Student: The target is the protein component of bacterial ribonuclease P.

Target sequence: MRLNNPQDFKRCFQNGKRVKNRAFVLHFVENGGLPARFGVNIAKSKIKKAVERNKIKRVAREAFRRKHLEGLDIVLILRNEKNFNQSECSILINEVFDSLKKNELLTNKNN

Starting binder: NRAEELRSEVENVDPNSPSAIISLAVPIMMMEDSDDGGGVSAELLLSFLRILIRKLRKVDPEKADAFQDYVDD

Backbone model:
């Protein structure tokens, strides 16, 4: 499911936690037990061509879909890293999602 | 016009309310990412975001850092 309204984004930034790697940051907050929702934002100053931004967004949404997350609203932001290609993009996105899952398991103390 | 309306909102936001600042910053960030920018240039939207981040940093530095990742090169 997509996260696409300002109030839901606000909750992620105002009340949420962050995990990040060299290229991406995930902002995430509990959503009261609903299916997970995902938004992605890429500044035009970092990637000027819309086609390239949309390619990254599609990779991010596919990665989110495969993680089967529940109970979280999540926003992915491209950080200030300029030098990655499309194969690095998928790796780095999956890596930051894995960091989120590790963070969630440690916080819940159910491991 | 849209740009002038946003400039006024940015100038008049309650500087002591992190919630008010964030409530304005988030829609501007989403406009900056959108295909048409809501009729406002990406450069101008980023300048508004940088102003709001500066204001936010004075009252909630941790939340300002969260938005800084979006605008930094």
């Amino acid at each position: 499911m997509r996260l696409n309204n300002p109030q839901d984004f606000k909750r992620c930034f105002q009340n949420g936690k962050r995990v990040k790697n060299r290229a991406f940051v995930l902002h995430f907050v509990e959503n009261g037990g609903l299916p997970a929702r995902f938004g992605v934002n890429i500044a035009k100053s970092k990637i000027k061509k819309a086609v390239e931004r949309n390619k990254i967004k599609r990779v991010a949404r596919e990665a989110f879909r495969r993680k089967h997350l529940e109970g979280l609203d999540i926003v992915l932001i491209l950080r200030n890293e300029k030098n990655f290609n499309q194969s690095e993009c998928s790796i780095l996105i999956n890596e930051v999602f894995d960091s989120l899952k590790k963070n969630e398991l440690l916080t819940n103390k159910n491991n | 016009n849209r740009a002038e309306e946003l400039r006024s909102e940015v100038e008049n936001v309650d500087p002591n309310s992190p919630s008010a600042i964030i409530s304005l910053a988030v829609p501007i960030m989403m406009m900056e990412d959108s295909d048409d920018g809501g009729g406002v240039s990406a450069e101008l939207l980023l300048s508004f975001l940088r102003i709001l981040i500066r204001k936010l940093r004075k009252v909630d530095p941790e939340k300002a850092d969260a938005f800084q990742d979006y605008v930094d090169d």

Tutor: Every structure here, and every gain, loss or tie, is a computed estimate rather than a measurement.

Student: What happens if binder Met30, in helix 2, goes to Phe?

Tutor: That variant underperforms the starting design in silico, so the start remains our reference. Met30 lies against target Asn5, Pro6 and Phe9. Phe keeps those neighbours and reaches target Asn4, but binder Ser19 loses its hydrogen bond to target Lys10. A rigid ring may fit this patch less comfortably than flexible methionine.

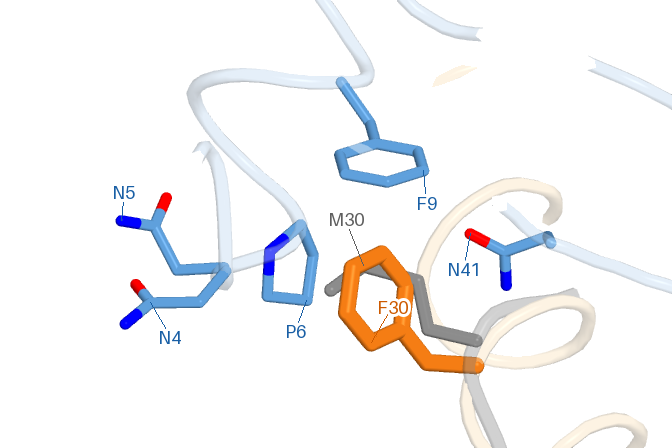
Binder Met30 to Phe near target Asn4, Asn5, Pro6 and Phe9, with the old side chain gray, the new one orange and target residues blue. Throughout, dashed lines are the polar contacts of just the one model drawn; the text follows the consensus of the predictions, so the two can differ.

Student: How about Val26 to Met and Met29 to Leu in helix 2, with Asp69 to Val in helix 4?

Tutor: Together they underperform by a wide margin and are dropped. Met26 adds contact with target Phe13, but Leu29 leaves target Phe9 and Phe13 for Asn41. Val69 cannot form the aspartate's salt bridges to target Lys20 and Arg79. Both hydrophobic and charged contacts suffer, so no single swap can take the blame.

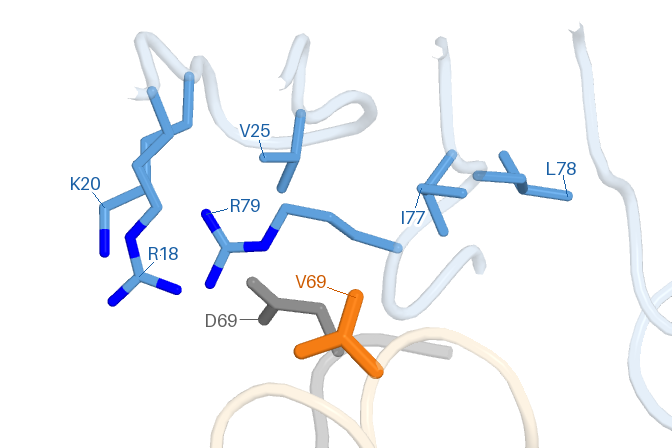
Binder Asp69 to Val, with target Lys20, Val25 and Arg79.

Student: And Leu46 to His, in binder helix 3?

Tutor: In silico it is a tie, and the reference stays. Leu only grazes target Ser45, while His rests against it. Binder Glu32 gains hydrogen bonds to that serine, but binder Asp33 loses its bond to target Asn41, so the changes may cancel.

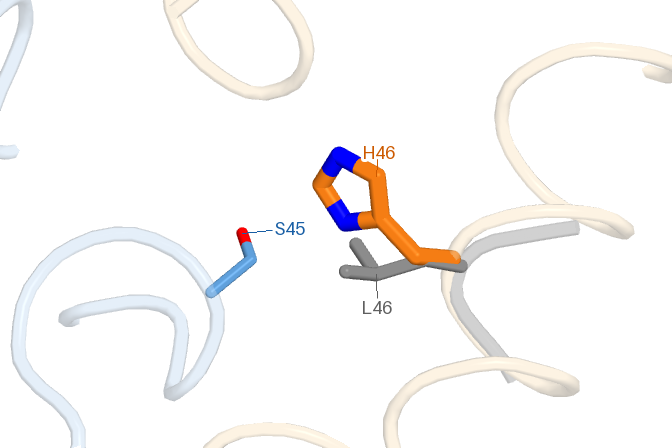
Binder Leu46 to His beside target Ser45.

Student: What does Ala66 to Gly do in helix 4?

Tutor: It outperforms the reference in silico and replaces it. Ala touches target Arg18, whereas Gly makes only faint contact with target Phe13, Arg18 and His27. Binder Met29 also slips off target Phe9. The contacts don't explain the gain, though removing the methyl group might let the helix settle closer.

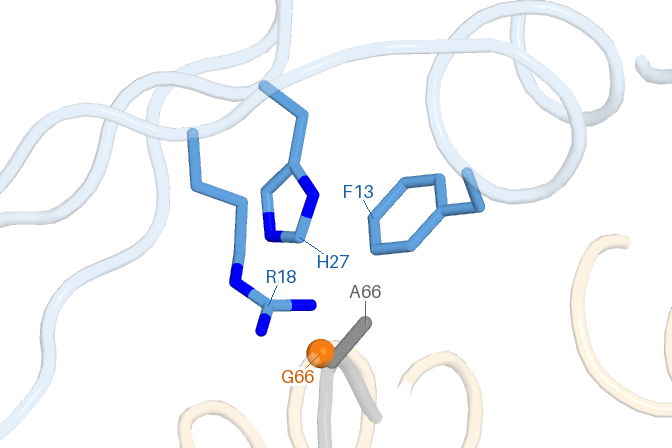
Binder Ala66 to Gly among target Phe13, Arg18 and His27.

Student: Suppose we combine Ile22 to Asn, Glu32 to Gln and Tyr70 to Gln.

Tutor: The variant heavily underperforms the Gly66 reference and is discarded. In helix 2, Asn22 largely gives up isoleucine's contact with target Gln14, while Gln32 stays by target Ala43 and Lys44. In helix 4, Tyr70 spans target Asn41, Ile42, Ala43 and Ile77; Gln reaches just Ile77 and Phe13. Losing nonpolar surface may hurt, but the swaps' effects can't be separated.

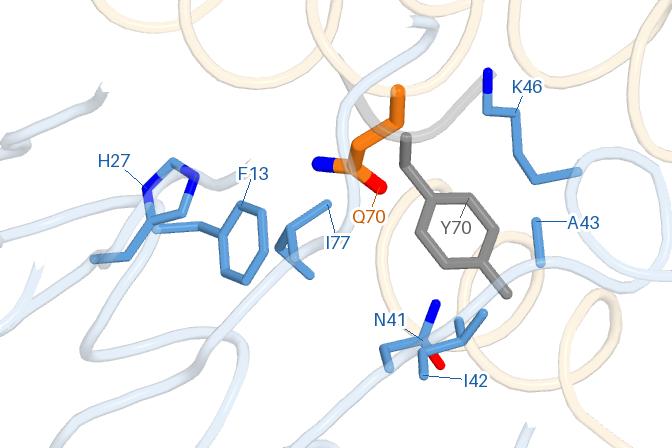
Binder Tyr70 to Gln, with target Phe13, Asn41, Ile42, Ala43 and Ile77.

Student: What about Asp33 to Phe, Gly66 to Arg and Val71 to Met?

Tutor: This set underperforms in silico, so we leave it behind. Asp33, in helix 2, hydrogen-bonds to target Asn41 and the Ile42 backbone and pairs with target Lys57. Phe trades that for nonpolar contact, including target Phe9 and Ile77. Arg66 bonds to the target backbone but brings positive charge near target Arg18, and Met71 adds a backbone bond to target Asn80. The new contacts may not repay the poorer charge match.

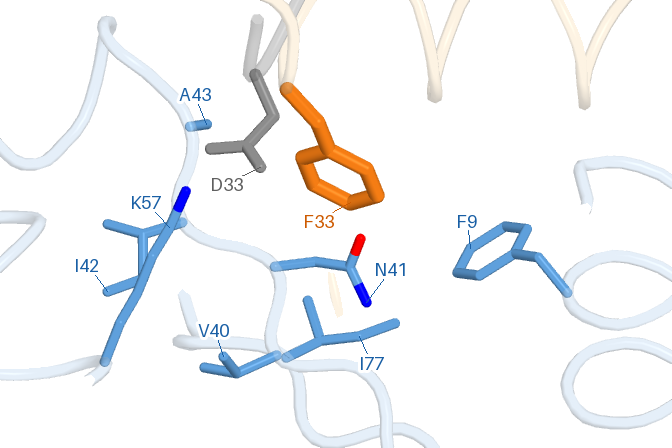
Binder Asp33 to Phe, with target Phe9, Asn41, Ile42, Lys57 and Ile77.

Student: And Met29 to Gln, Met30 to Trp and Asp33 to His, all in helix 2?

Tutor: They underperform severely and are not kept. In the reference, the methionines cover target Pro6, Phe9 and Phe13, and Asp33 pairs with target Lys57. The variant cannot be placed reliably on the target, so its contacts are unknown. Changing polarity, bulk and charge on one face may simply be too much.

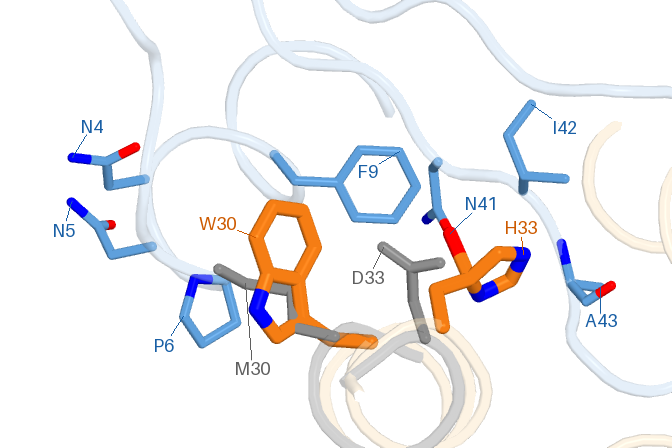
Binder Met30 to Trp and Asp33 to His, near target Pro6, Phe9 and Asn41.

Student: How do Asp33 to Pro, Asp69 to Glu and Asp72 to Asn fare?

Tutor: They underperform by a long way, and the reference holds. The original aspartates engage target Lys57, Lys20 and Arg79 through charge, and target Lys46 through backbone bonds. No trustworthy arrangement emerges for the variant. Proline could distort helix 2, and the set removes negative charge, but both explanations are conjecture.

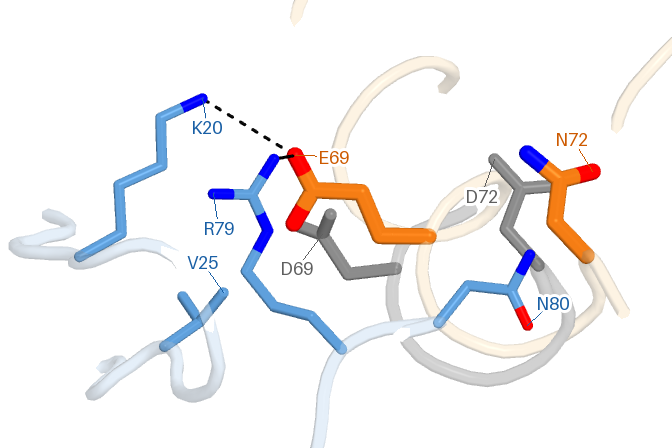
Binder Asp69 to Glu and Asp72 to Asn, with target Lys20, Val25, Arg79 and Asn80.

Student: What if Tyr70 alone goes to Leu?

Tutor: It comes out level in silico, so we keep Tyr. Of tyrosine's target partners, Leu retains only Ile77, while binder Met29 picks up target Phe9 and Asn41. The ring seems dispensable, perhaps because a smaller hydrophobic group still covers that isoleucine.

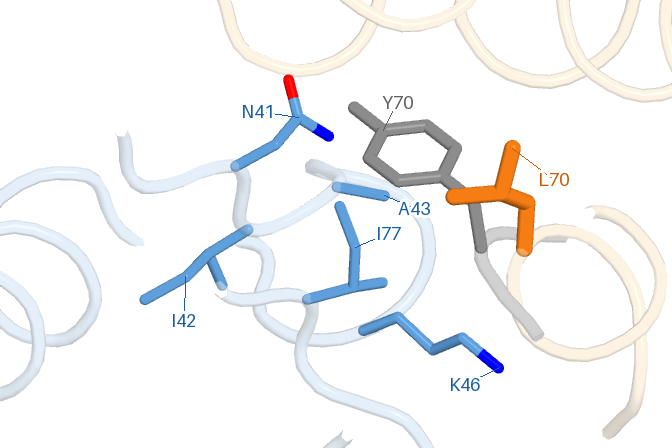
Binder Tyr70 to Leu, with target Asn41, Ile42, Ala43, Lys46 and Ile77.

Student: And Asp65 to Leu, in helix 4?

Tutor: Leu underperforms and is set aside. Either side chain merely brushes target Arg18, but binder Asp69 loses its salt bridge to target Lys20, and binder Asp35 its backbone bond to target Lys44. Negative charge may help near this basic surface even without close pairing.

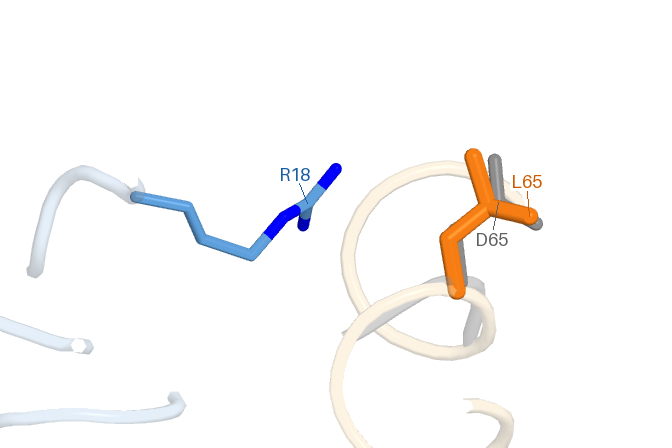
Binder Asp65 to Leu near target Arg18.

Student: Back at binder position 46, what does Leu46 to Lys give?

Tutor: A variant that underperforms in silico, so Leu stays. Like His, Lys moves against target Ser45, and binder Asp33 again loses its bond to target Asn41. Since His is tolerated, those shifts hardly explain the result. A full positive charge beside the target's lysine-rich loop is a likelier cause.

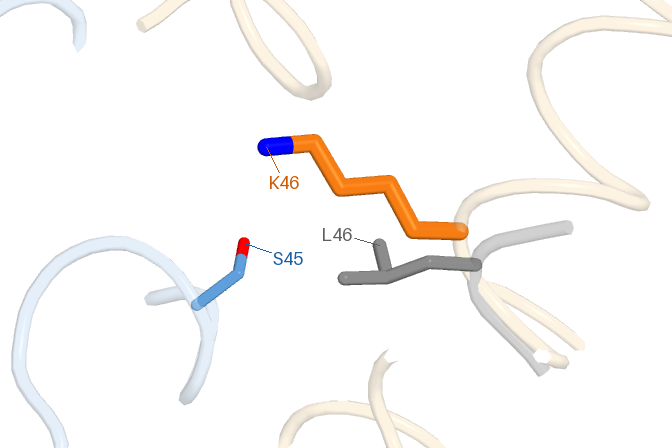
Binder Leu46 to Lys beside target Ser45.

Student: How about Ser19 to Ile, in helix 2?

Tutor: The result is about even, and the reference is unchanged. Serine's hydrogen bond to target Lys10 disappears, and Ile only skims target Lys10 and Gln14, while binder Val26 gains contact with target Phe13. That bond appears to be optional.

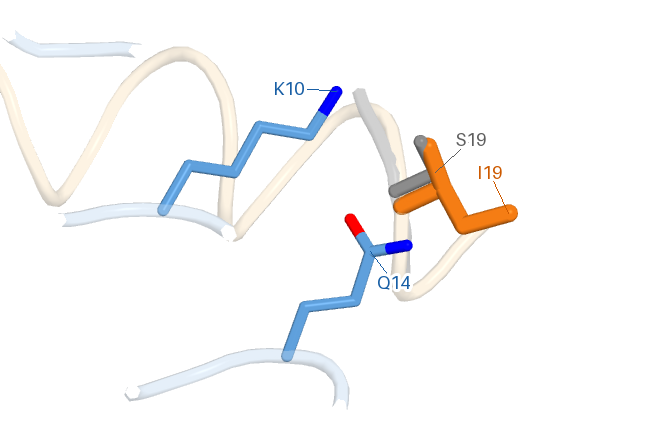
Binder Ser19 to Ile near target Lys10 and Gln14.

Student: What does Asp69 to Val do by itself?

Tutor: It underperforms in silico, and Asp is retained. Val still touches target Val25 and Arg79 and keeps the backbone bond to target Lys46, but the salt bridges to target Lys20 and Arg79 vanish. With little else changing, the negative charge is probably what matters here.

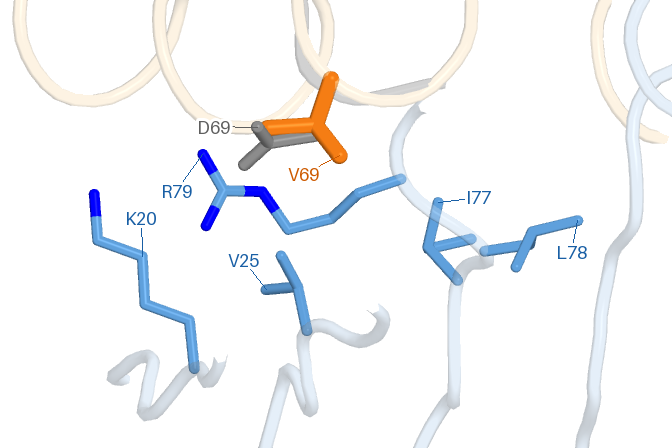
Binder Asp69 to Val, with target Lys20, Val25 and Arg79.

Student: And Pro27 to Ile, in helix 2?

Tutor: This swap outperforms the reference and is carried forward alongside Gly66. Pro has no lasting contact with the target, whereas Ile sits against target Pro6. Binder Met29 regains target Phe9, and binder Glu32 engages target Lys44 more closely. Ile plausibly extends the hydrophobic face while restoring the backbone NH that proline denies a helix.

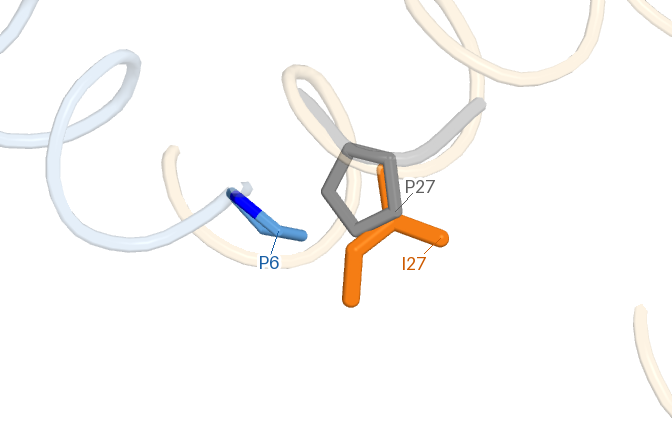
Binder Pro27 to Ile beside target Pro6.

Student: What about Phe67 to Leu, in helix 4?

Tutor: Against the Ile27 reference it underperforms, so Phe stays. Both side chains meet target Phe13, but with Leu, binder Val26 also reaches that ring and binder Met29 loses target Phe9. The larger aromatic side chain may fill this hydrophobic cluster better.

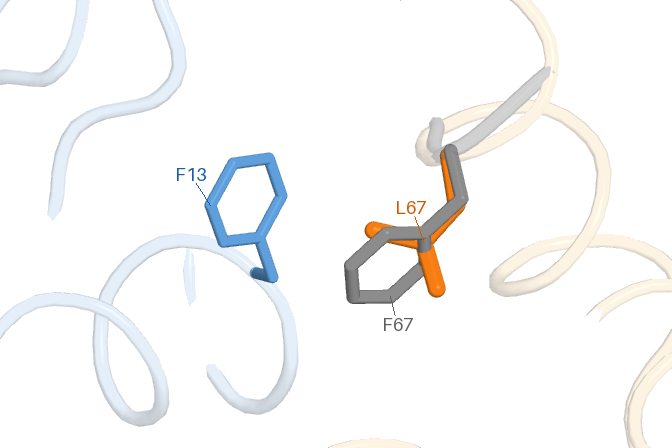
Binder Phe67 to Leu beside target Phe13.

Student: Suppose we make Asp35 to Pro, Gly37 to Ser and Glu62 to Asp.

Tutor: In silico the combination outperforms the reference, and all three swaps are adopted. In the loop after helix 2, Pro35 has as little contact with target Lys44 as Asp does, while Ser37 gains a hydrogen bond to that lysine. In helix 4, Asp62 preserves glutamate's salt bridge and backbone bond to target Arg18. The new bond or a stiffer loop could help, but no swap can be credited individually.

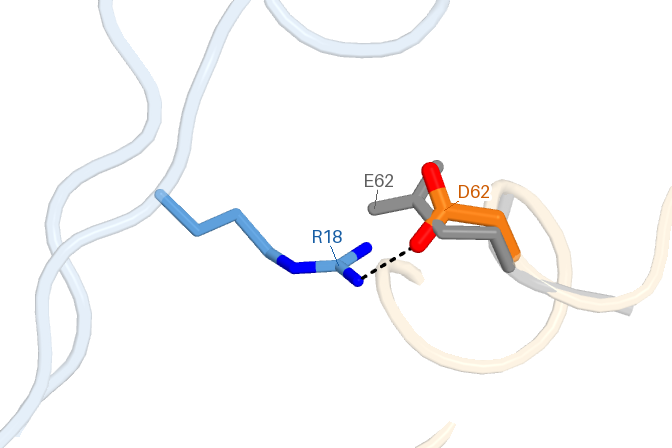
Binder Glu62 to Asp beside target Arg18.

Student: What comes of Glu32 to Ala, Pro35 to Asp and Val59 to Ile?

Tutor: That variant underperforms the new reference and is dropped. Ala32 keeps a backbone bond to target Lys44 but loses glutamate's side-chain contacts with target Ala43 and Lys44. Asp35 pairs with target Arg53, and position 59, in helix 3, stays clear of the target either way. Binder Asp33 also loses its bonds to target Asn41 and Ile42, so the new charge pairing may not offset the losses.

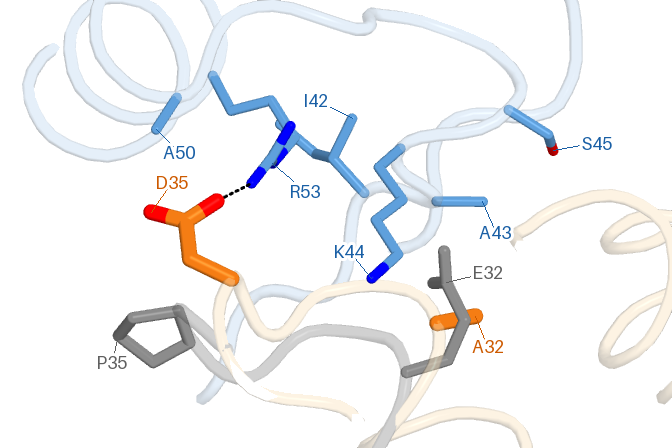
Binder Glu32 to Ala and Pro35 to Asp, with target Ala43, Lys44 and Arg53.

Student: And Ser23 to Gly, Glu32 to Leu and Asp69 to Val?

Tutor: These underperform in silico and are not adopted. Gly23, in helix 2, forfeits serine's hydrogen bond to target Lys10. Leu32 still touches target Ala43 but has no carboxylate to bond with the Lys44 backbone. Val69 again loses the salt bridges to target Lys20 and Arg79. That swap is costly alone, so the others' share is uncertain.

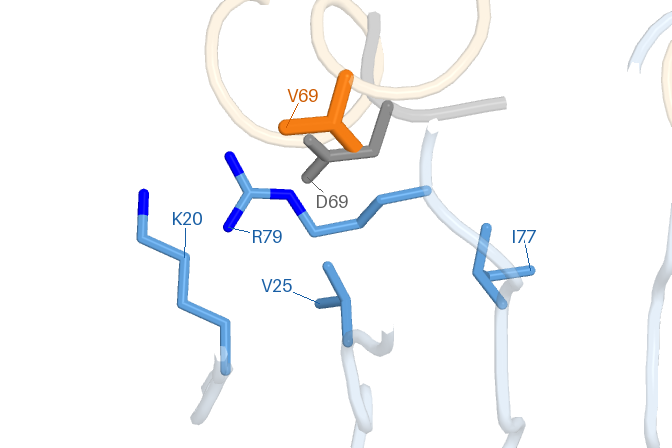
Binder Asp69 to Val, with target Lys20, Val25, Ile77 and Arg79.

Student: Which design comes out best overall?

Tutor: The one carrying Pro27 to Ile, Asp35 to Pro, Gly37 to Ser, Glu62 to Asp and Ala66 to Gly. It far outperforms the start in silico, with a confidently predicted interface in which binder Gly66 makes a backbone hydrogen bond to target His27.

Its sequence: NRAEELRSEVENVDPNSPSAIISLAVIIMMMEDSPDSGGVSAELLLSFLRILIRKLRKVDPDKADGFQDYVDD

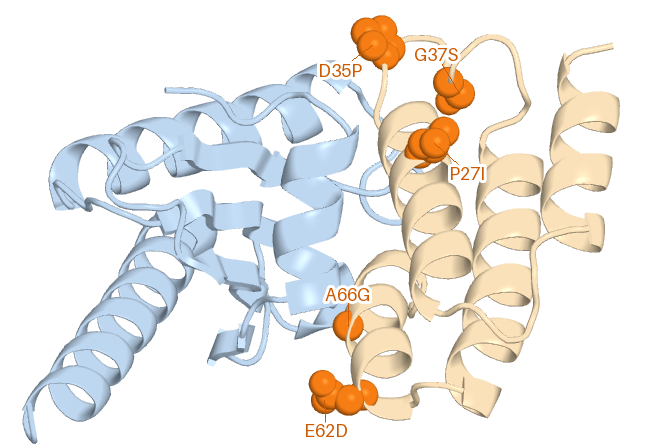
The whole final complex, target pale blue and binder pale orange, with side chains that differ from the start as orange spheres.

Student: So what does this target want from a binder?

Tutor: The predictions favor a hydrophobic face over target Pro6, Phe9 and Phe13, built from binder Val26, Ile27, Met29, Met30 and Phe67. Met does better than Phe at 30, and Phe better than Leu at 67. Binder position 70 covers target Ile77 about as well with Leu as with Tyr, and position 66 prefers Gly to Ala.

Around that face, they favor acidic and polar partners for the target's basic residues. The clearest case is binder Asp69, between target Lys20 and Arg79. The best design also pairs binder Asp62 with target Arg18 and binder Asp33 with target Lys57, and sets binder Glu32 and Ser37 against target Lys44, though those positions change only in combinations.

The predictions argue against hydrophobic replacements for binder Asp65 or Asp69, lysine at 46, and proline at 27. Extra contacts alone are no guide: the side chain's shape and charge have to suit its patch of the target.